Biochemist: The target is a Halobacterial output domain-containing protein from Pseudoalteromonas: MEVRFEKTSIITLESLREPVLSEVSDALYALQAAPNIEALVSVLGDDVELVDDMHFNIAIKLNYQHVAACLKVELKNNEEVIVTLNSYD

The starting antibody Fv, with heavy (HC) and light (LC) chains each numbered sequentially, is: VH: QVQLQQSGSEMARPGASVKLPCKASGDTNFIDVYHWVKQRHGHGPEWIGNIYPQIFYINYAEKFKNKVTLTVDRSSRTVYMHLSRLTSEDSAVYYCTRYSELTYSQYWGQGTSLTVSS VL: DILMTQTPLSLPVSLGDQASISCRSSQNLLESDGYTYLEWYLQRPGQSPKLLIYKVSNRYSGVPDRFSGSGSGTDFTLKISRVEAEDLGIYYCFQDYDDYYTFGGGTKLEIK

The predicted pose of the binder on its target:
Amino acid sequence: MEVRFEKTSIITLESLREPVLSEVSDALYALQAAPNIEALVSVLGDDVELVDDMHFNIAIKLNYQHVAACLKVELKNNEEVIVTLNSYD
Amino acid sequence: QVQLQQSGSEMARPGASVKLPCKASGDTNFIDVYHWVKQRHGHGPEWIGNIYPQIFYINYAEKFKNKVTLTVDRSSRTVYMHLSRLTSEDSAVYYCTRYSELTYSQYWGQGTSLTVSS
Amino acid sequence: DILMTQTPLSLPVSLGDQASISCRSSQNLLESDGYTYLEWYLQRPGQSPKLLIYKVSNRYSGVPDRFSGSGSGTDFTLKISRVEAEDLGIYYCFQDYDDYYTFGGGTKLEIK
């Protein structure tokens, strides 16, 4: 899917440091590589939370269970998404 | 301290492809976004696209989506711009620039002069 | 695409004059965070563009206080209170709205 960030998320993205940086990058790679949500869920499993027909979230977890960030995803169409990045640490 | 090293001149024939380097020296984290800008002689600059070196996130201006591919080599801290199917319209100076929205720090390469001629 | 229109195309001045350069966007540039990411650049002959002003009115590091930016929505202005020889060149406005980036057409500041 084609990914674009909300402007406010660009500052958050630039502030990321390891280990969160690598986990966000991996999630973005999976999101961009997936042709649809079903394919994304097959790769990321429980980290994907469906919110409604147009929205889902990807939890960024460290050390198995600590949620350090979240990608909030809005479907614009079948091939394009808008992403908001929230960092909790 | 960050310096962006570009090749000074490149020559190519119509229909060929070129790969323009932008080597970042002194960029210890190699995190901030790199942009490419085209400027034809006697014209204003045009934004081509950007690439985040540490995150797989790349954007292109619509005009350049089918002309340009951006890549990065993290080990050499080098960003590359690939131009395909060259024409005389591709003859221009190509700048790379590193920019941070967080700190507003900005660095420019000296530009690569590309000449496409038969 | 967002169009950025600059006026005038050429601005002849004498040293010490005030100068005023206008930039107009085809749509409102106000972002959801309440900021407008409008920048001004100076390009001297044979050089890369240099950032002068970011977020409409903030001077970049090392830029003299004779440069000021203002505006909102679709209309933006760069002012130079007293033009010096080093200020000659081409000025570009630049917008960053939702990761879509566009330069204006340029305004050449030159000696009468």
């Amino acid at each position: 899917m084609e990914v674009r960030f909300e402007k406010t998320s660009i500052i958050t993205l630039e502030s990321l440091r390891e280990p969160v940086l690598s986990e966000v990058s991996d999630a973005l790679y999976a999101l961009q590589a997936a042709p649809n949500i079903e394919a994304l869920v097959s790769v990321l499993g429980d980290d994907v939370e469906l919110v409604d027909d147009m929205h889902f979230n990807i939890a960024i977890k460290l050390n198995y269970q600590h949620v350090a960030a979240c990608l909030k995803v809005e479907l614009k169409n079948n091939e394009e998404v808008i992403v908001t990045l929230n960092s909790y640490d | 301290q960050v310096q962006l090293q570009q090749s000074g001149s490149e020559m190519a024939r119509p229909g060929a492809s070129v790969k323009l380097p932008c080597k970042a020296s002194g960029d210890t984290n190699f995190i901030d976004v790199y942009h490419w800008v085209k400027q034809r002689h006697g014209h204003g600059p045009e934004w081509i696209g950007n690439i985040y070196p540490q995150i797989f996130y790349i954007n292109y201006a619509e005009k350049f989506k089918n002309k340009v591919t951006l890549t990065v080599d993290r080990s050499s801290r080098t960003v590359y711009m690939h131009l395909s199917r060259l024409t005389s319209e591709d003859s221009a100076v190509y700048y790379c620039t590193r920019y941070s929205e967080l700190t507003y720090s900005q660095y420019w390469g000296q530009g690569t002069s590309l000449t496409v001629s038969s | 695409d967002i169009l950025m229109t600059q006026t005038p195309l050429s601005l002849p001045v004498s040293l010490g004059d005030q100068a005023s350069i206008s930039c107009r966007s085809s749509q409102n540039l106000l972002e959801s965070d309440g900021y407008t990411y409008l920048e001004w650049y100076l390009q001297r002959p044979g050089q890369s563009p240099k950032l002068l002003i970011y977020k409409v009115s903030n001077r970049y590091s090392g830029v003299p206080d004779r440069f000021s930016g203002s505006g909102s929505g679709t209309d933006f202005t760069l002012k130079i209170s007293r033009v010096e020889a080093e200020d000659l060149g081409i000025y570009y406005c630049f917008q960053d709205y939702d990761d879509y980036y566009t330069f204006g057409g340029g305004t050449k500041l030159e000696i009468k």

Structural biologist: Every structure and effect here is computed, not measured.

Biochemist: How would you categorise HC Y52F + LC E31Y? HC Y52, in CDR-H2, rests against target L13, and LC E31, in CDR-L1, against target K7.

Structural biologist: Affinity-enhancing, by prediction, so this becomes the parent sequence. HC F52 adds target I10, while LC Y31 keeps K7 and hydrogen-bonds to its backbone and to E6. Shedding a hydroxyl plausibly suits the hydrophobic I10/L13 patch, though either change could be responsible.

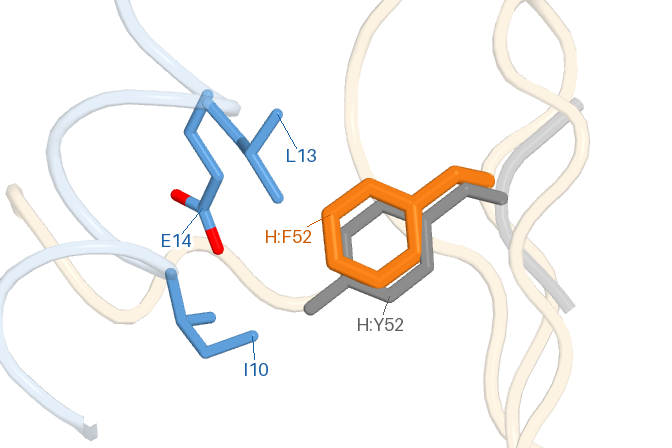
HC Y52F beside target I10, L13 and E14, with the old side chain gray, the new one orange and target residues blue. Throughout, dashed lines are the polar contacts of just the one model drawn; the description keeps to bonds found in a majority of the models.

Biochemist: Does HC F52W + HC Q54L weaken the interaction? HC F52 covers target I10 and L13; HC Q54 touches L21 and bonds through its backbone to S25.

Structural biologist: Yes, in the prediction it does. HC W52 loses target L13, and HC L54 keeps L21 but not the S25 bond. Tryptophan may be too bulky here.

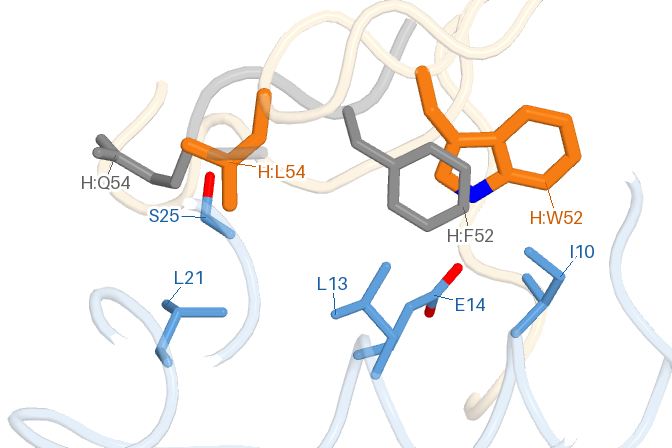
HC F52W + HC Q54L with target I10, L13, E14, L21 and S25.

Biochemist: What does HC F56L + HC Y99R do to affinity? HC F56 lies against target Y29, its backbone bonded to Q32; HC Y99, in CDR-H3, only grazes E14.

Structural biologist: It is predicted to lower it. HC L56 gives up both contacts and just brushes target Q32, while HC R99 forms no salt bridge with E14. The losses at HC 56 seem the likelier cause.

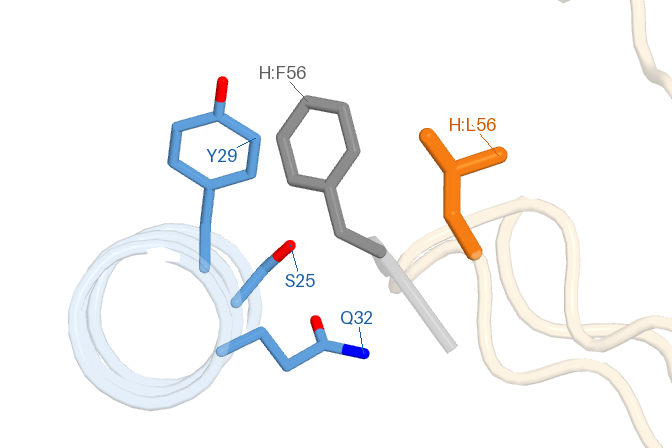
HC F56L near target S25, Y29 and Q32.

Biochemist: Rank HC E101K + LC Y97D against the parent sequence. HC E101 forms a salt bridge with target K7, touches I10 and bonds through its backbone to E14. LC Y97, in CDR-L3, hardly reaches K7.

Structural biologist: The parent sequence is predicted to bind more strongly. HC K101 keeps the other contacts but puts a positive charge beside target K7, probably turning attraction into repulsion. LC D97 stays peripheral.

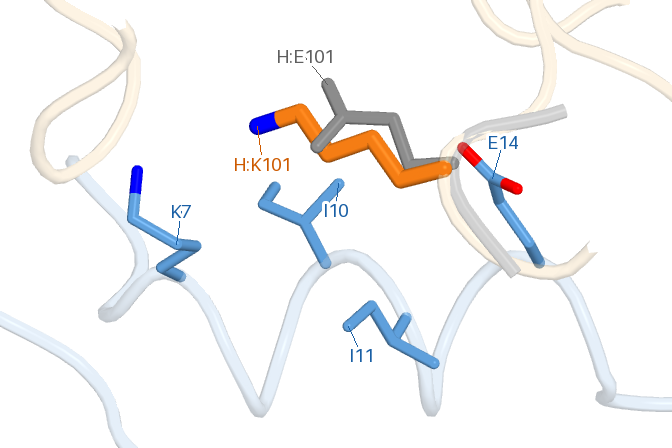
HC E101K with target K7, I10, I11 and E14.

Biochemist: How would you class HC Y57L + HC S100M + LC Y37P? HC Y57 contacts target V3 and F5 and hydrogen-bonds to the F5 backbone. HC S100 bonds to E14, and LC Y37 leans on K7.

Structural biologist: Affinity-reducing, as modelled. HC L57 and HC M100 still touch the target, but their side chains cannot make those hydrogen bonds. LC P37 loses contact, and neighbouring LC Y31 loses its bonds too, so the blame is hard to assign.

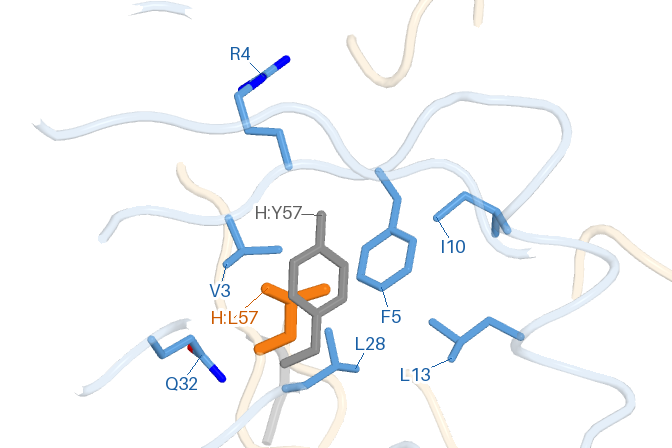
HC Y57L among target V3, R4, F5, I10, L13, L28 and Q32.

Biochemist: Is predicted binding weakened by HC F56N + LC D99E? HC F56 has its contacts with target Y29 and Q32, and LC D99 forms a salt bridge with R4.

Structural biologist: No, the predicted interaction tightens, and both changes are carried forward. HC N56 leaves target Y29 but adds a side-chain hydrogen bond to Q32 alongside the backbone one. LC E99 rests against R4 without the salt bridge. Pairing amide with amide may explain the gain, though neither change is isolated.

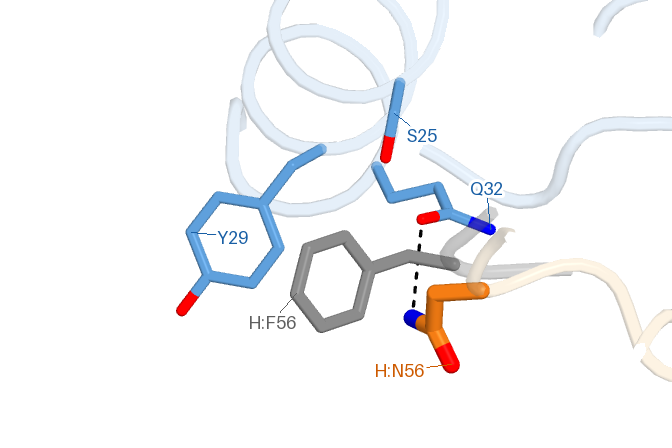
HC F56N near target S25, Y29 and Q32.

Biochemist: What happens to affinity with HC E101L + LC D96Q? HC E101 engages target K7, I10 and E14, and the LC D96 backbone bonds to K7.

Structural biologist: Predicted affinity falls. Both backbone bonds survive, but HC L101 loses the salt bridge and the contact with target I10. Removing two negative charges around K7 probably leaves that lysine poorly compensated.

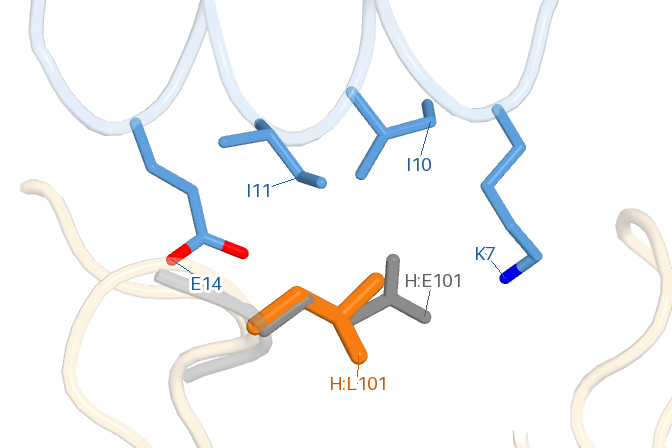
HC E101L with target K7, I10, I11 and E14.

Biochemist: Which is predicted to bind more strongly, the parent sequence or HC Y57L + LC D33H? HC Y57 now touches target R4, F5 and I10, still bonded to the F5 backbone. LC D33 touches T8.

Structural biologist: The parent sequence, by a wide predicted margin. LC H33 retains target T8, but HC L57 keeps only its packing against F5, and HC N56 loses its side-chain bond to Q32. The tyrosine seems to anchor this loop.

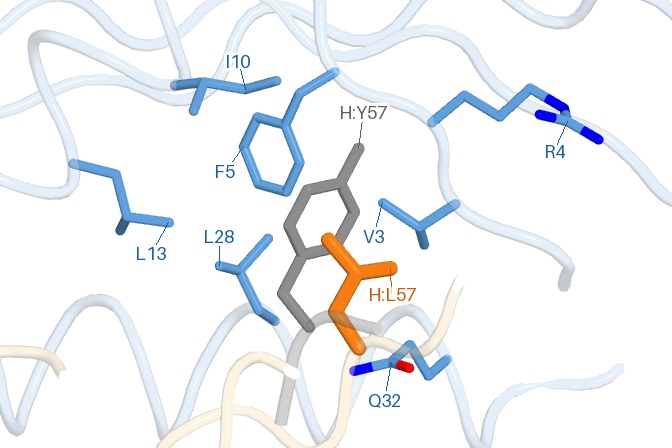
HC Y57L amid target V3, R4, F5, I10, L13, L28 and Q32.

Biochemist: Which category fits HC Y57M + HC E101H? These replace the tyrosine bonded to target F5 and the glutamate paired with target K7.

Structural biologist: Strongly affinity-reducing, in the prediction. HC M57 reaches target V3, F5 and Q32, and HC H101 gains a hydrogen bond to E14. Apparently these cannot make up for losing the F5 backbone bond and the K7 salt bridge.

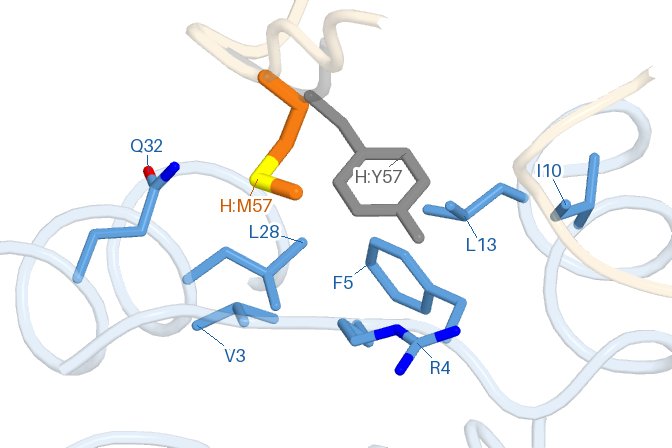
HC Y57M with target V3, R4, F5, I10, L13, L28 and Q32.

Biochemist: Does HC S100N + LC Y31L loosen the complex? HC S100 hydrogen-bonds to target E14; LC Y31 bonds to E6 and lies against K7 and T8.

Structural biologist: Yes, weaker binding is expected. HC N100 scarcely meets target E14, and LC L31 retains only K7. Asparagine can donate hydrogen bonds, so perhaps its length is the problem where serine fits.

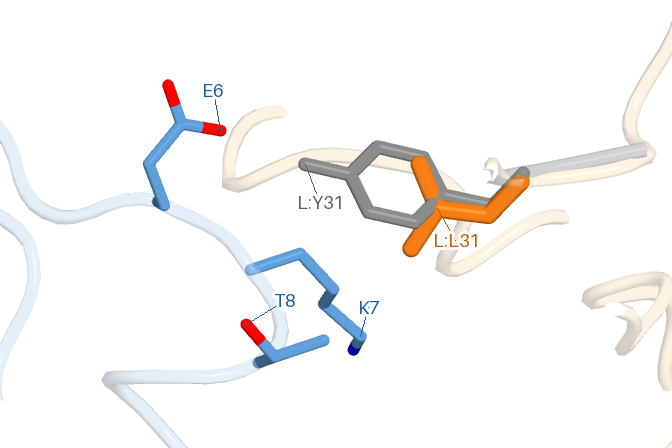
LC Y31L beside target E6, K7 and T8.

Biochemist: What does HC Y57E + LC Y31Q do to affinity? One tyrosine contacts target R4, F5 and I10, the other E6, K7 and T8.

Structural biologist: It lowers predicted affinity sharply. No reliable binding arrangement emerges, so contacts cannot explain the result. As a guess, a carboxylate is unwelcome beside hydrophobic target F5 and I10.

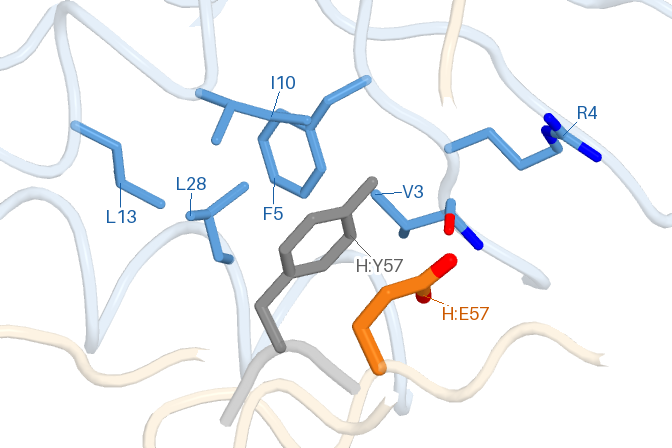
HC Y57E with target V3, R4, F5, I10, L13 and L28.

Biochemist: How does HC N56L + HC N59H rank against the parent sequence? HC N56 bonds to target Q32 through both backbone and side chain; HC N59 has no consistent contact.

Structural biologist: The parent sequence is computed to bind more strongly. HC H59 reaches target R4, but HC L56 disengages, and HC Y57 shifts its hydrogen bond from the F5 backbone to that of V3. Leucine again seems a poor partner for Q32.

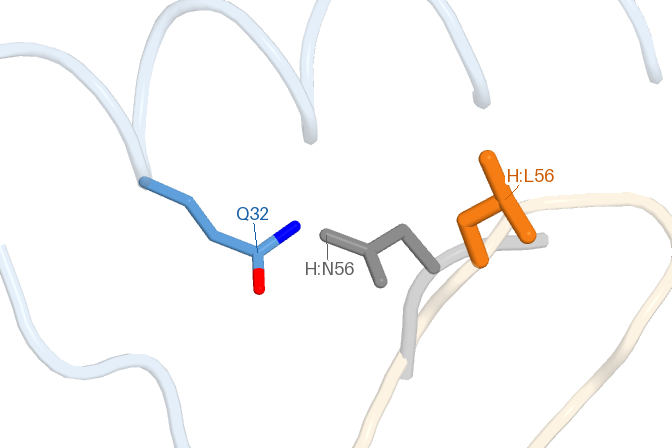
HC N56L and target Q32.

Biochemist: How would you categorise HC I55V + HC N59D + HC S100H? HC I55 sits against target L13 and S25, HC N59 is unengaged, and HC S100 bonds to E14.

Structural biologist: Markedly affinity-reducing, by prediction. Yet HC V55 adds target L21 and L28, and HC D59 forms a salt bridge with R4. HC H100 touches E14 without the hydrogen bond, which may matter, but the contacts do not explain so large a drop.

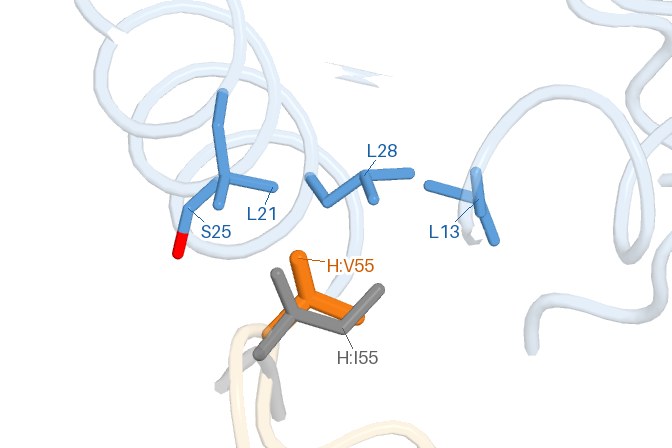
HC I55V among target L13, L21, S25 and L28.

Biochemist: Does LC Y31E + LC Y100P weaken the interaction? LC Y31 engages target E6, K7 and T8, and LC Y100 rests on R4.

Structural biologist: No, the modelled interaction is essentially unaffected, and the parent sequence stays. LC E31 keeps target K7 and T8 without the E6 bond, and LC P100 lets go of R4. A salt bridge from LC D96 to K7 may compensate; neither tyrosine looks indispensable.

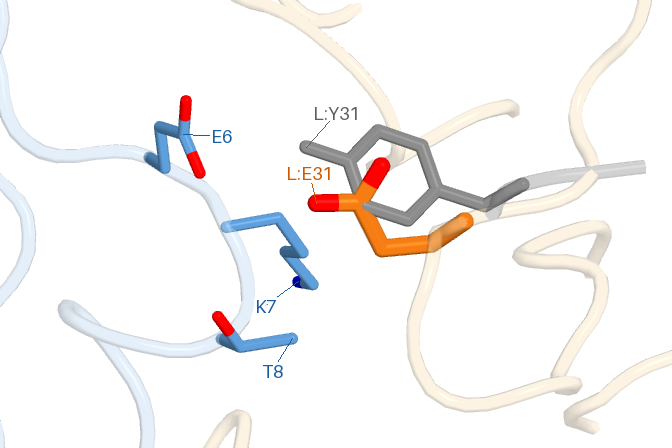
LC Y31E beside target E6, K7 and T8.

Biochemist: What is the effect on affinity of HC D32E + HC I55V + HC Y99A? HC D32, in CDR-H1, sits near the like charge of target E14. HC I55 touches L13 and S25, and HC Y99 skims E14.

Structural biologist: Predicted affinity rises, and all three are kept. HC E32 packs against target E14, its extra length perhaps letting the charges separate. HC V55 adds L28, and HC A99 stays marginal. Valine also appears in the previous sharp loss, so it seems tolerated but cannot take the credit.

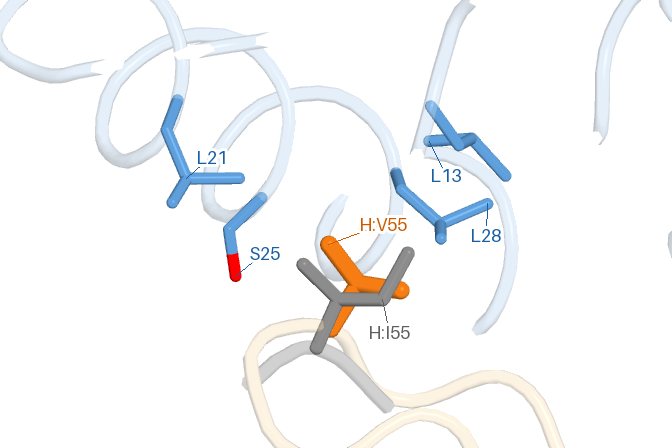
HC I55V with target L13, L21, S25 and L28.

Biochemist: Which design is best overall?

Structural biologist: That last variant, with HC D32E + HC Y52F + HC I55V + HC F56N + HC Y99A + LC E31Y + LC D99E. It has a confidently modelled interface and is predicted to bind far better than the start: VH: QVQLQQSGSEMARPGASVKLPCKASGDTNFIEVYHWVKQRHGHGPEWIGNIFPQVNYINYAEKFKNKVTLTVDRSSRTVYMHLSRLTSEDSAVYYCTRASELTYSQYWGQGTSLTVSS VL: DILMTQTPLSLPVSLGDQASISCRSSQNLLYSDGYTYLEWYLQRPGQSPKLLIYKVSNRYSGVPDRFSGSGSGTDFTLKISRVEAEDLGIYYCFQDYDEYYTFGGGTKLEIK

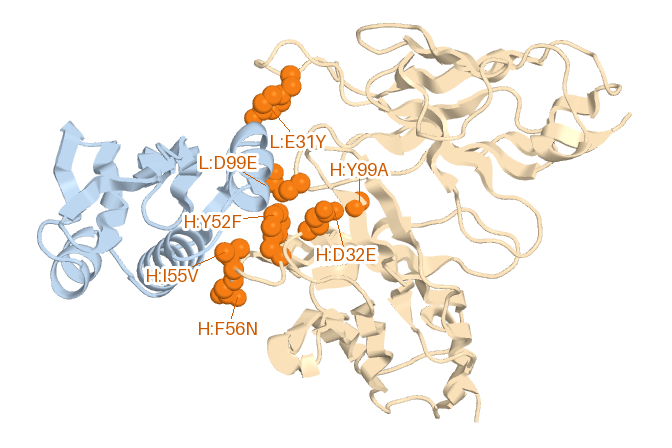
The final complex, with the target pale blue, the binder pale orange and side chains that differ from the start as orange spheres.

Biochemist: So what does this target want from a binder?

Structural biologist: The predictions favor three features most consistently: tyrosine at HC 57, packing on the target's strand and bonding to the F5 backbone; glutamate at HC 101, pairing with target K7; and a small hydroxyl, serine, at HC 100 for target E14. Every variant replacing one of these fares worse, although always alongside other changes.

They also favor moderately sized hydrophobic residues, HC F52 and HC V55, against the helical patch of target I10, L13 and L28, and an amide at HC 56 for target Q32. Light-chain contacts with target R4 and E6 look more negotiable. The predictions argue against positive charge facing target K7, leucine at HC 56, and probably tryptophan at HC 52. New contacts elsewhere seldom appear to repay the loss of a central hydrogen bond or salt bridge.